# Nanobody substitutions against a bacterial 2'-5' RNA ligase

The target is a bacterial 2'-5' RNA ligase: MEFAQTEKIEQMAQQIIERAQLLQQQKMQQQTQDRPVIVAIDGRCASGKTTLCSFIEQKTGYTVLHLDHFFLQPHQRTPQRLAQPGGNVDYERFWQQVMVPLRQGVSFSYRPYDCSVQQLTDAVEVLPTSIIFVEGSYSCHPALWEGYDLHIFLTVQPTEQLRRIAIRNGQQGLKVFRERWIPLEERYFSAFSVQQRCELCFATD

The starting nanobody, numbered sequentially along its chain: QVQLVESGGGLVQAGGSLRLSCAASGSIPSNYLTGWYRQAPGKQRELVAAITFSGNTLYADSVKGRFTLSRDNAKNTVYLQMNSLKPEDTAVYYCNVVAQRPYWGQGTQVTVSS

Predicted complex (target, then binder):
């Protein structure tokens, strides 16, 4: 990663952290929300969501959760479900196992889905902090939208996106992303106007 | 793990000024926000002002133009300059540091006599 990209990520992280902190102060004054501020970071694959959220976590200690733990298990992948924009995400399980307890401000556990072994793995425990980030493409799905206090979208130009995927996943991985994963994301973004609805949008190139 | 020390409260005549300080110590993350709240007897705690690590500020409408926040990050201290004080500003003032969770000071009394 070049210094220019690192400084960009740090500047975006600072802006996001401060926006969430000010929002938290406003909600504490309203006295109707003693629960954590929950921030969604949606966006294009290879736009830098994971890097941004790792930086936020290291600098602040705020809890970061990953939506890619909630892709559908094989038995859930009906043709009818997969035809829906964002249908490849188990947003029902995310809502019940994650969003509900986050909105209560209580500790909880859930079992991540691991695509590499195609099954749920051992439970992980989550201790929510006062500000929580959920990062991943599809985080802002309409079924989840109202659970968040702030919605952020990260994007990257198509040519740079493909270049980053080629470096990260190799040429065989790039073919799969180009032919399968990117089209699925773009259907979702288009169907629900995700980028346009988010309060903040950052380009990482 | 974060300790907060407020100072600068006291008795002042209407129209006067006070400067409150909030010094933070302990395990302070580099991106903390400091808020000032106040609570008058029989009332709920209300936000007065907040300042982010980079110096961005938020003020309650009731104090805009009269109160000014500043911070000295080298000393982990935030200052609230309160000018043109009114009897309605009488309250216990608490500083609050937002890190992984909010931390609160013990409060400092401000009394504005008419």
């Amino acid at each position: 990663m070049e210094f220019a990209q690192t400084e960009k990520i740090e500047q975006m992280a600072q802006q996001i952290i401060e926006r969430a902190q000010l929002l938290q102060q406003q909600k504490m004054q309203q006295q109707t929300q003693d629960r954590p501020v929950i921030v969604a970071i949606d966006g294009r694959c290879a736009s830098g969501k994971t890097t941004l959220c790792s930086f936020i976590e290291q600098k602040t200690g705020y809890t970061v959760l990953h939506l890619d733990h909630f892709f559908l298990q094989p038995h859930q992948r009906t043709p009818q479900r997969l035809a829906q924009p964002g249908g490849n995400v188990d947003y029902e399980r995310f809502w019940q196992q994650v969003m509900v307890p986050l909105r209560q401000g209580v500790s909880f556990s859930y079992r991540p889905y691991d695509c590499s072994v195609q099954q749920l793995t051992d439970a992980v425990e989550v201790l929510p902090t006062s500000i929580i980030f959920v990062e991943g493409s599809y985080s802002c799905h309409p079924a989840l939208w109202e659970g968040y206090d702030l919605h952020i979208f990260l994007t990257v130009q198509p040519t740079e996106q493909l270049r980053r995927i080629a470096i990260r996943n190799g040429q065989q991985g790039l073919k799969v992303f180009r032919e399968r994963w990117i089209p699925l994301e773009e259907r979702y973004f288009s169907a629900f106007s995700v980028q346009q609805r988010c309060e903040l949008c950052f380009a990482t190139d | 793990q974060v300790q907060l020390v407020e100072s600068g409260g006291g008795l002042v005549q209407a129209g006067g000024s006070l400067r409150l300080s909030c010094a933070a110590s302990g395990s302070i993350p580099s991106n903390y926000l400091t808020g000032w709240y106040r609570q008058a007897p029989g009332k709920q705690r209300e936000l007065v002002a907040a300042i982010t690590f980079s110096g961005n500020t938020l003020y309650a409408d009731s104090v805009k133009g009269r109160f000014t926040l500043s911070r000295d990050n080298a000393k982990n201290t935030v200052y609230l300059q309160m000018n043109s004080l009114k009897p309605e500003d009488t309250a216990v003032y608490y500083c609050n540091v937002v890190a992984q969770r909010p931390y609160w000071g013990q409060g400092t009394q401000v009394t504005v006599s008419s």

Every structure here is computed, and every gain, loss or lack of change is a prediction rather than a measurement.

## 1. S54N

S54N, in the binder's CDR2, ranks worse than the starting design. The original serine hydrogen-bonds to target E18 through both its side chain and its backbone. The asparagine variant cannot be placed on the target with confidence, so its contacts are unknown. The longer amide may fit poorly where a small hydroxyl sits close to the glutamate.

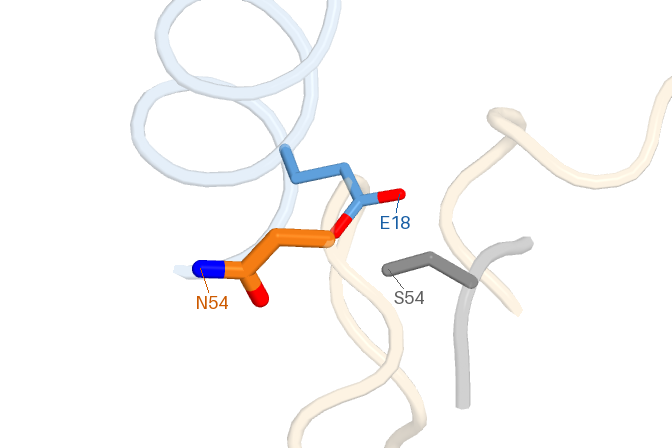
S54N laid onto the earlier design's pose beside target E18, with the old side chain gray, the new one orange and target residues blue. In every panel, a dashed line is a polar contact in that particular model; the text follows the consensus of the predictions, so the two can differ.

## 2. L33G

With L33G in CDR1, predicted binding is weaker. The leucine rests against Q21, L22 and Q25 on a target helix, and the glycine variant yields no reliable pose. Glycine has no side chain to cover this patch and makes the backbone more flexible, either of which could contribute.

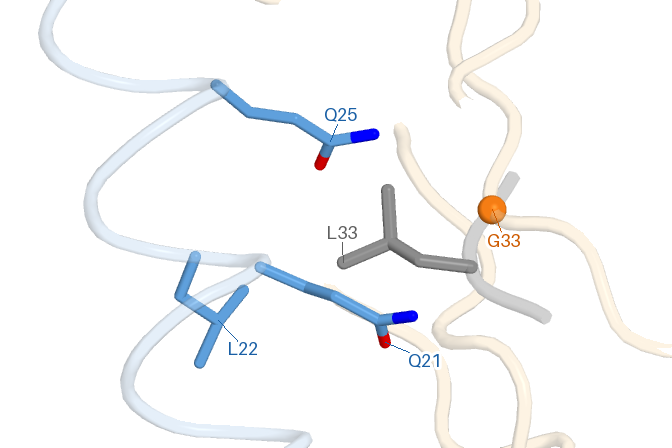
L33G with target Q21, L22 and Q25.

## 3. L58S

The CDR2 substitution L58S scores below the starting design. The leucine lies against target Q26, whereas the model with serine is too uncertain to read. A glutamine offers methylene groups to pack against as well as a polar tip, and serine is probably too short and polar to use them.

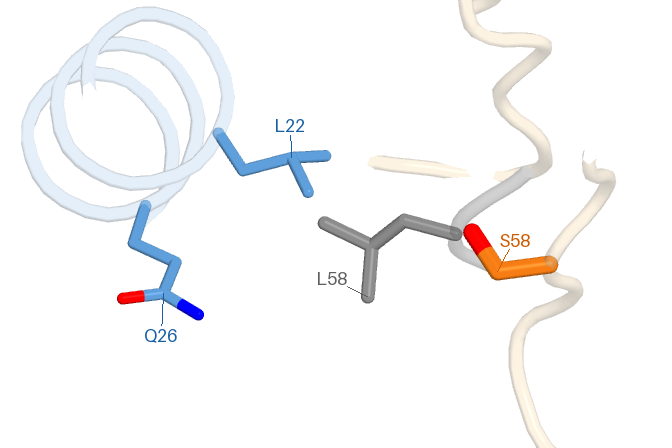
L58S with target L22 and Q26.

## 4. P102L

P102L, in CDR3, ranks far better than the starting design. The proline only grazes target M28 and S130, while leucine settles against Q24 and S130. Elsewhere, binder N31 gains contact with target K59, and binder Y37 with target M28.

Leucine reaches farther than the proline ring and frees the backbone from its constraint, so it plausibly fills space and lets the loop seat more closely. This variant becomes the best design so far, and L102 is carried forward.

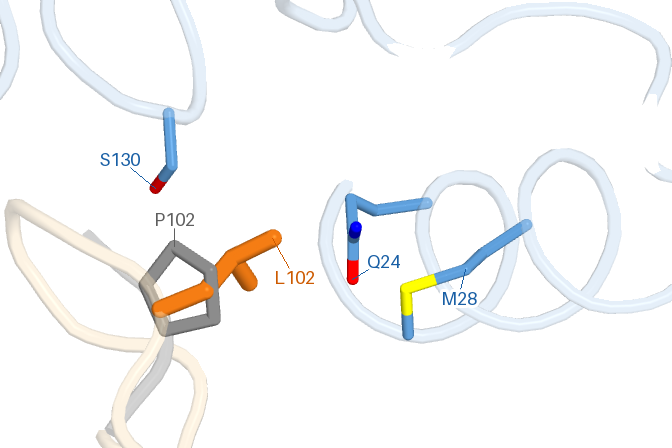
P102L with target Q24, M28 and S130.

## 5. S54N with L102 in place

Made in the design carrying L102, S54N scores far below the best design so far. This time the contacts can be read: the asparagine side chain still hydrogen-bonds to target E18, but the backbone bond that serine makes is gone. Accommodating the larger side chain may displace the CDR2 backbone. The substitution fares poorly in both backgrounds, and S54 stays.

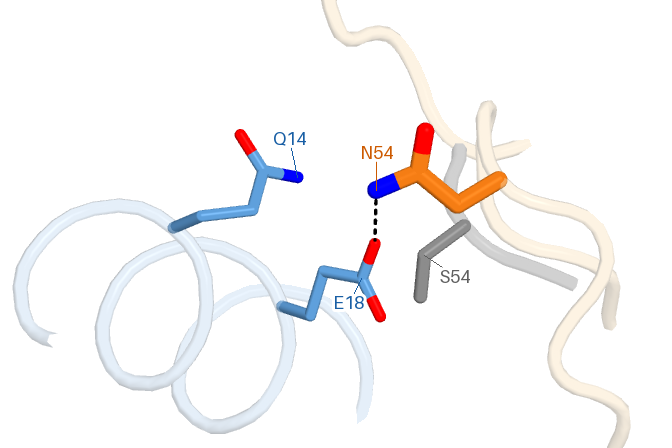
S54N with target Q14 and E18.

## 6. T52D

T52D, also in CDR2, is predicted to be severely damaging. The threonine hydrogen-bonds to target E18 and packs against E18 and L22. No dependable pose emerges with aspartate. A likely reason is that it replaces a hydrogen-bond donor with a negative charge beside the negatively charged glutamate.

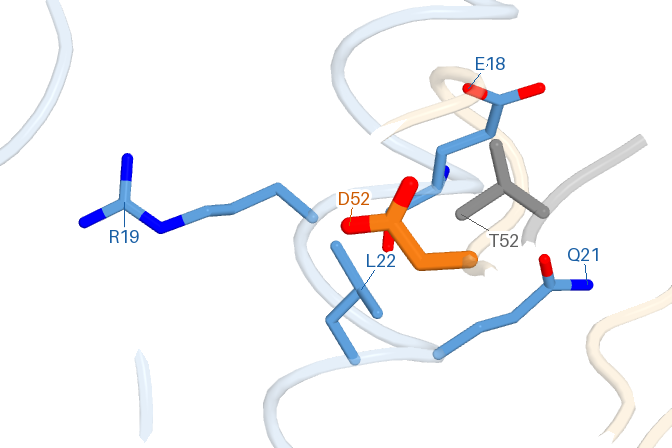
T52D laid onto the earlier design's pose, with target E18, R19, Q21 and L22.

## 7. Q100L

Predicted binding weakens with Q100L in CDR3. The glutamine lies against target G61 and hydrogen-bonds to its backbone. Leucine keeps the main-chain bonds to target S130 and spreads its packing over G61, Y62 and T129, but it cannot make the side-chain bond. The wider contact apparently does not make up for losing that polar partner.

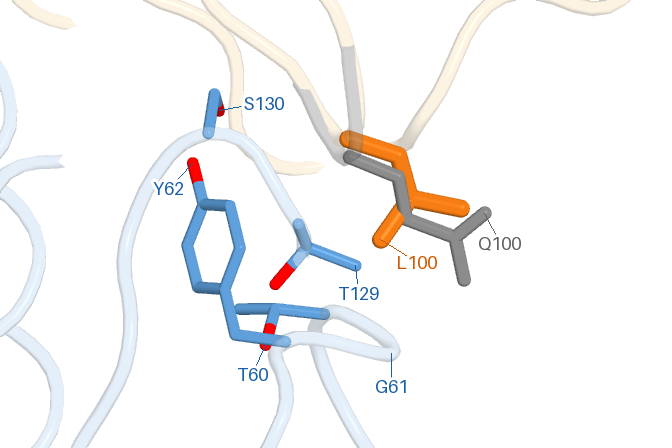
Q100L with target T60, G61, Y62, T129 and S130.

## 8. V98H

V98H, in CDR3, ranks far worse than the best design so far. Valine packs against target Q21 and Q25. Histidine contacts Q21, Q24 and I131 and adds a hydrogen bond to S130, but binder Y37 loses target M28 and binder L102 loses target Q24. Both lost contacts arrived with P102L, which suggests that the ring disturbs the fit of its neighbors.

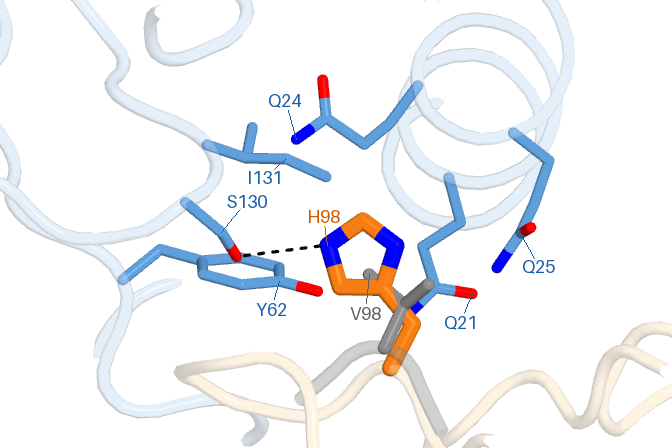
V98H with target Q21, Q24, Q25, Y62, S130 and I131.

## 9. T52L

Predicted binding is much weaker with T52L. In place of the threonine's hydrogen bond to target E18 and its packing on E18 and L22, there is no trustworthy pose to inspect. Leucine is uncharged, so repulsion cannot account for both results at this position. Neither leucine nor aspartate has a hydroxyl, which points to a need for a compact donor beside E18.

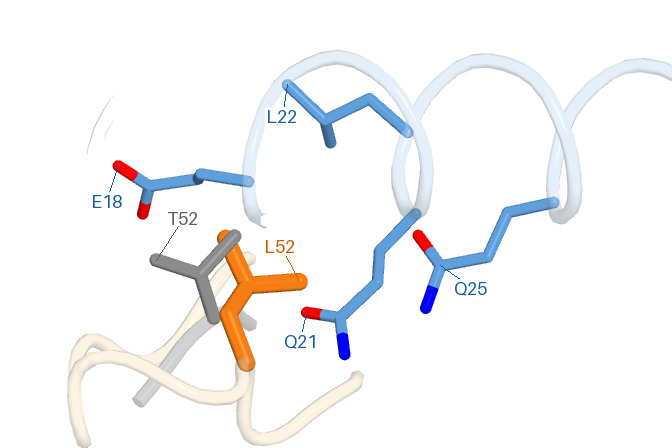
T52L with target E18, Q21, L22 and Q25.

## 10. R101F

R101F, in CDR3, is predicted to be advantageous. The arginine makes only glancing contact with target S130, whereas phenylalanine lies against L127 and T129 in the same target loop. The aromatic ring probably gains by covering nonpolar surface that the flexible, charged arginine leaves unused. F101 joins L102 in the best design so far.

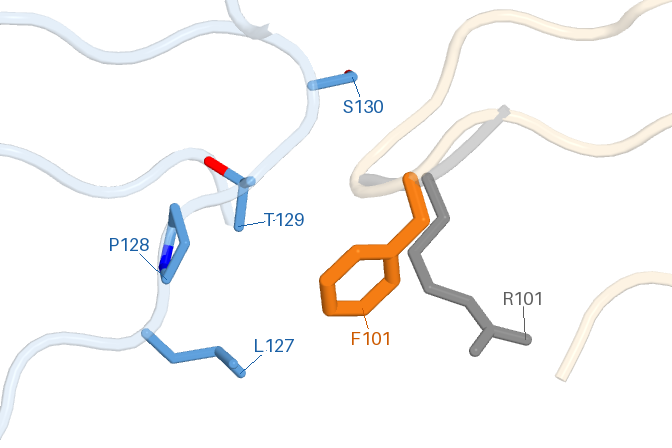
R101F with target L127, P128, T129 and S130.

## 11. T34M

T34M, in CDR1, scores above the best design so far. Neither threonine nor methionine holds a steady contact with the target, though binder P29 now packs against target T60. Methionine might alter the nanobody's internal packing and shift CDR1, but the contacts do not establish a cause. M34 is carried forward with F101 and L102.

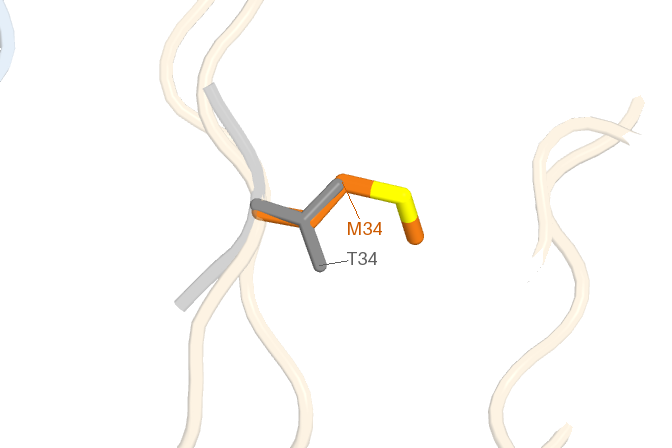
T34M, with no target residue close enough to be drawn.

## 12. V98W

V98W is predicted to be highly damaging. In the best design so far, valine touches target Q21 and Q24, while tryptophan contacts Q24, Q25 and M28. Binder S30 gains hydrogen bonding to the backbone of target K59. However, binder L33 loses target L22, binder Y37 no longer packs against target Q25, and binder N96 loses its hydrogen bond to that glutamine.

As with histidine, a larger side chain makes contacts of its own while others are lost. Position 98 seems to have little room to spare.

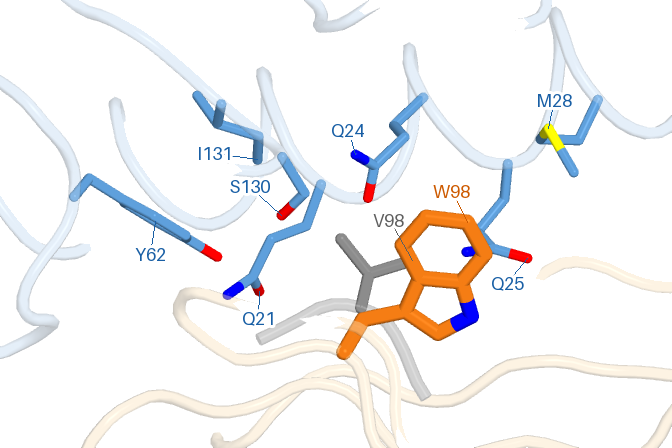
V98W with target Q21, Q24, Q25, M28, Y62, S130 and I131.

## 13. N31L

N31L, in CDR1, is predicted to be tolerated, ranking about level with the best design so far. Leucine exchanges the asparagine's hydrogen bond to target Q14 for packing against it, and keeps the contacts with I17 and K59 and the backbone bond to Q21. Binder residues 30 and 31 both gain backbone bonds to target K59, and S30 also packs against it. Gains and losses appear to cancel, and N31 is retained.

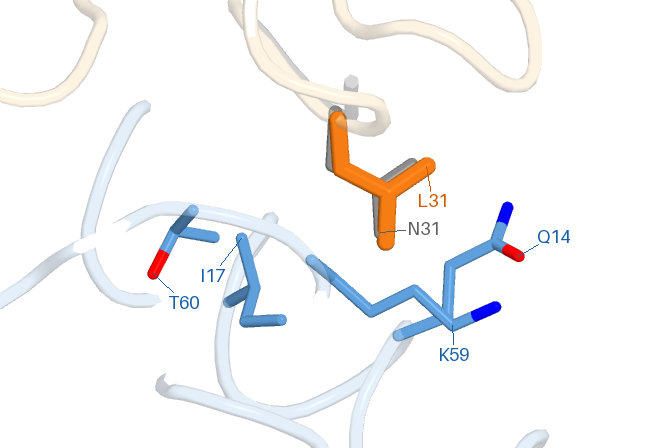
N31L with target Q14, I17, K59 and T60.

## 14. L33T

The L33T variant ranks worse than the best design so far. Like leucine, threonine packs against target Q21 and Q25, and it adds a side-chain hydrogen bond to Q21 and a backbone bond to Q25. It no longer reaches target L22, however, and binder P29 loses target T60. Together with the glycine result, this suggests that position 33 needs enough nonpolar bulk to meet L22.

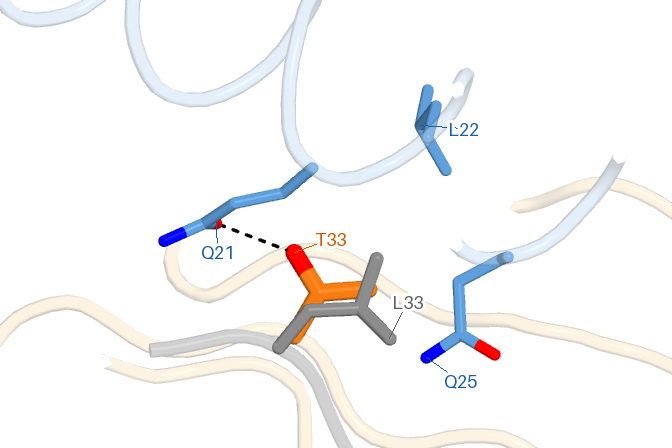
L33T with target Q21, L22 and Q25.

## 15. L58Q

L58Q leaves predicted binding weaker. By this stage the leucine spans target L22 and Q26, and glutamine keeps only the L22 contact. Glutamine is much longer than the serine tried earlier, so shortness alone is an unlikely explanation for both results. Leucine's branched, nonpolar shape probably suits this surface better.

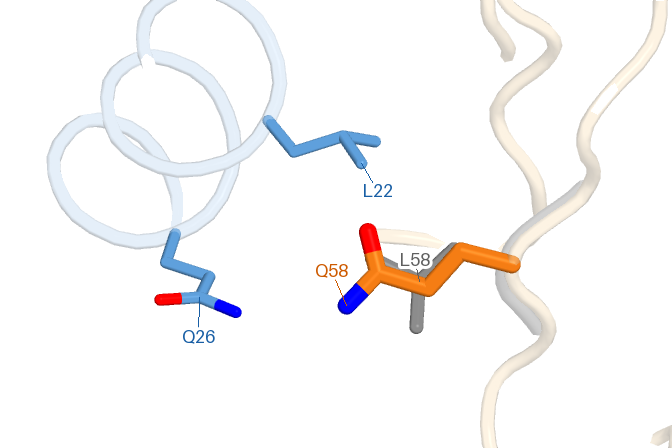
L58Q with target L22 and Q26.

## The best design and what the target favors

The best design overall is T34M/R101F/P102L, which ranks far better than the start and has a confidently predicted interface.

Its sequence: QVQLVESGGGLVQAGGSLRLSCAASGSIPSNYLMGWYRQAPGKQRELVAAITFSGNTLYADSVKGRFTLSRDNAKNTVYLQMNSLKPEDTAVYYCNVVAQFLYWGQGTQVTVSS

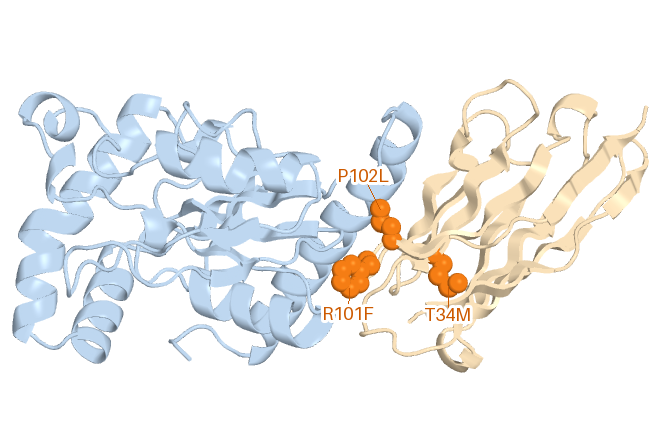
The whole final complex, with the target pale blue, the binder pale orange and side chains that differ from the start as orange spheres.

The predictions favor a binder that covers the target helix from Q14 to Q29 and uses CDR3 to reach the loops around G61 and S130. Against target E18, they prefer the small hydroxyl side chains of binder T52 and S54. Around target L22, they prefer leucine at binder positions 33 and 58, with a compact valine at 98 beside target Q21. Binder framework residues Y37, L47 and W104, along with N96 in CDR3, also contact this helix, though they are not varied here.

In CDR3, the models favor a polar Q100 that bonds to the backbone of target G61, followed by hydrophobic side chains: F101 against target L127 and T129, and L102 against target Q24, M28, D34 and S130. These last two positions, whose original side chains make little contact, offer the most readily explained gains. Methionine at binder position 34 appears to help indirectly, and position 31 accepts asparagine or leucine.

The predictions argue against acidic or larger side chains facing target E18, smaller or polar replacements for binder L33 and L58, and rings at binder position 98. They also warn against trading the Q100 hydrogen bond for packing, or adding any contact at the expense of the surrounding fit.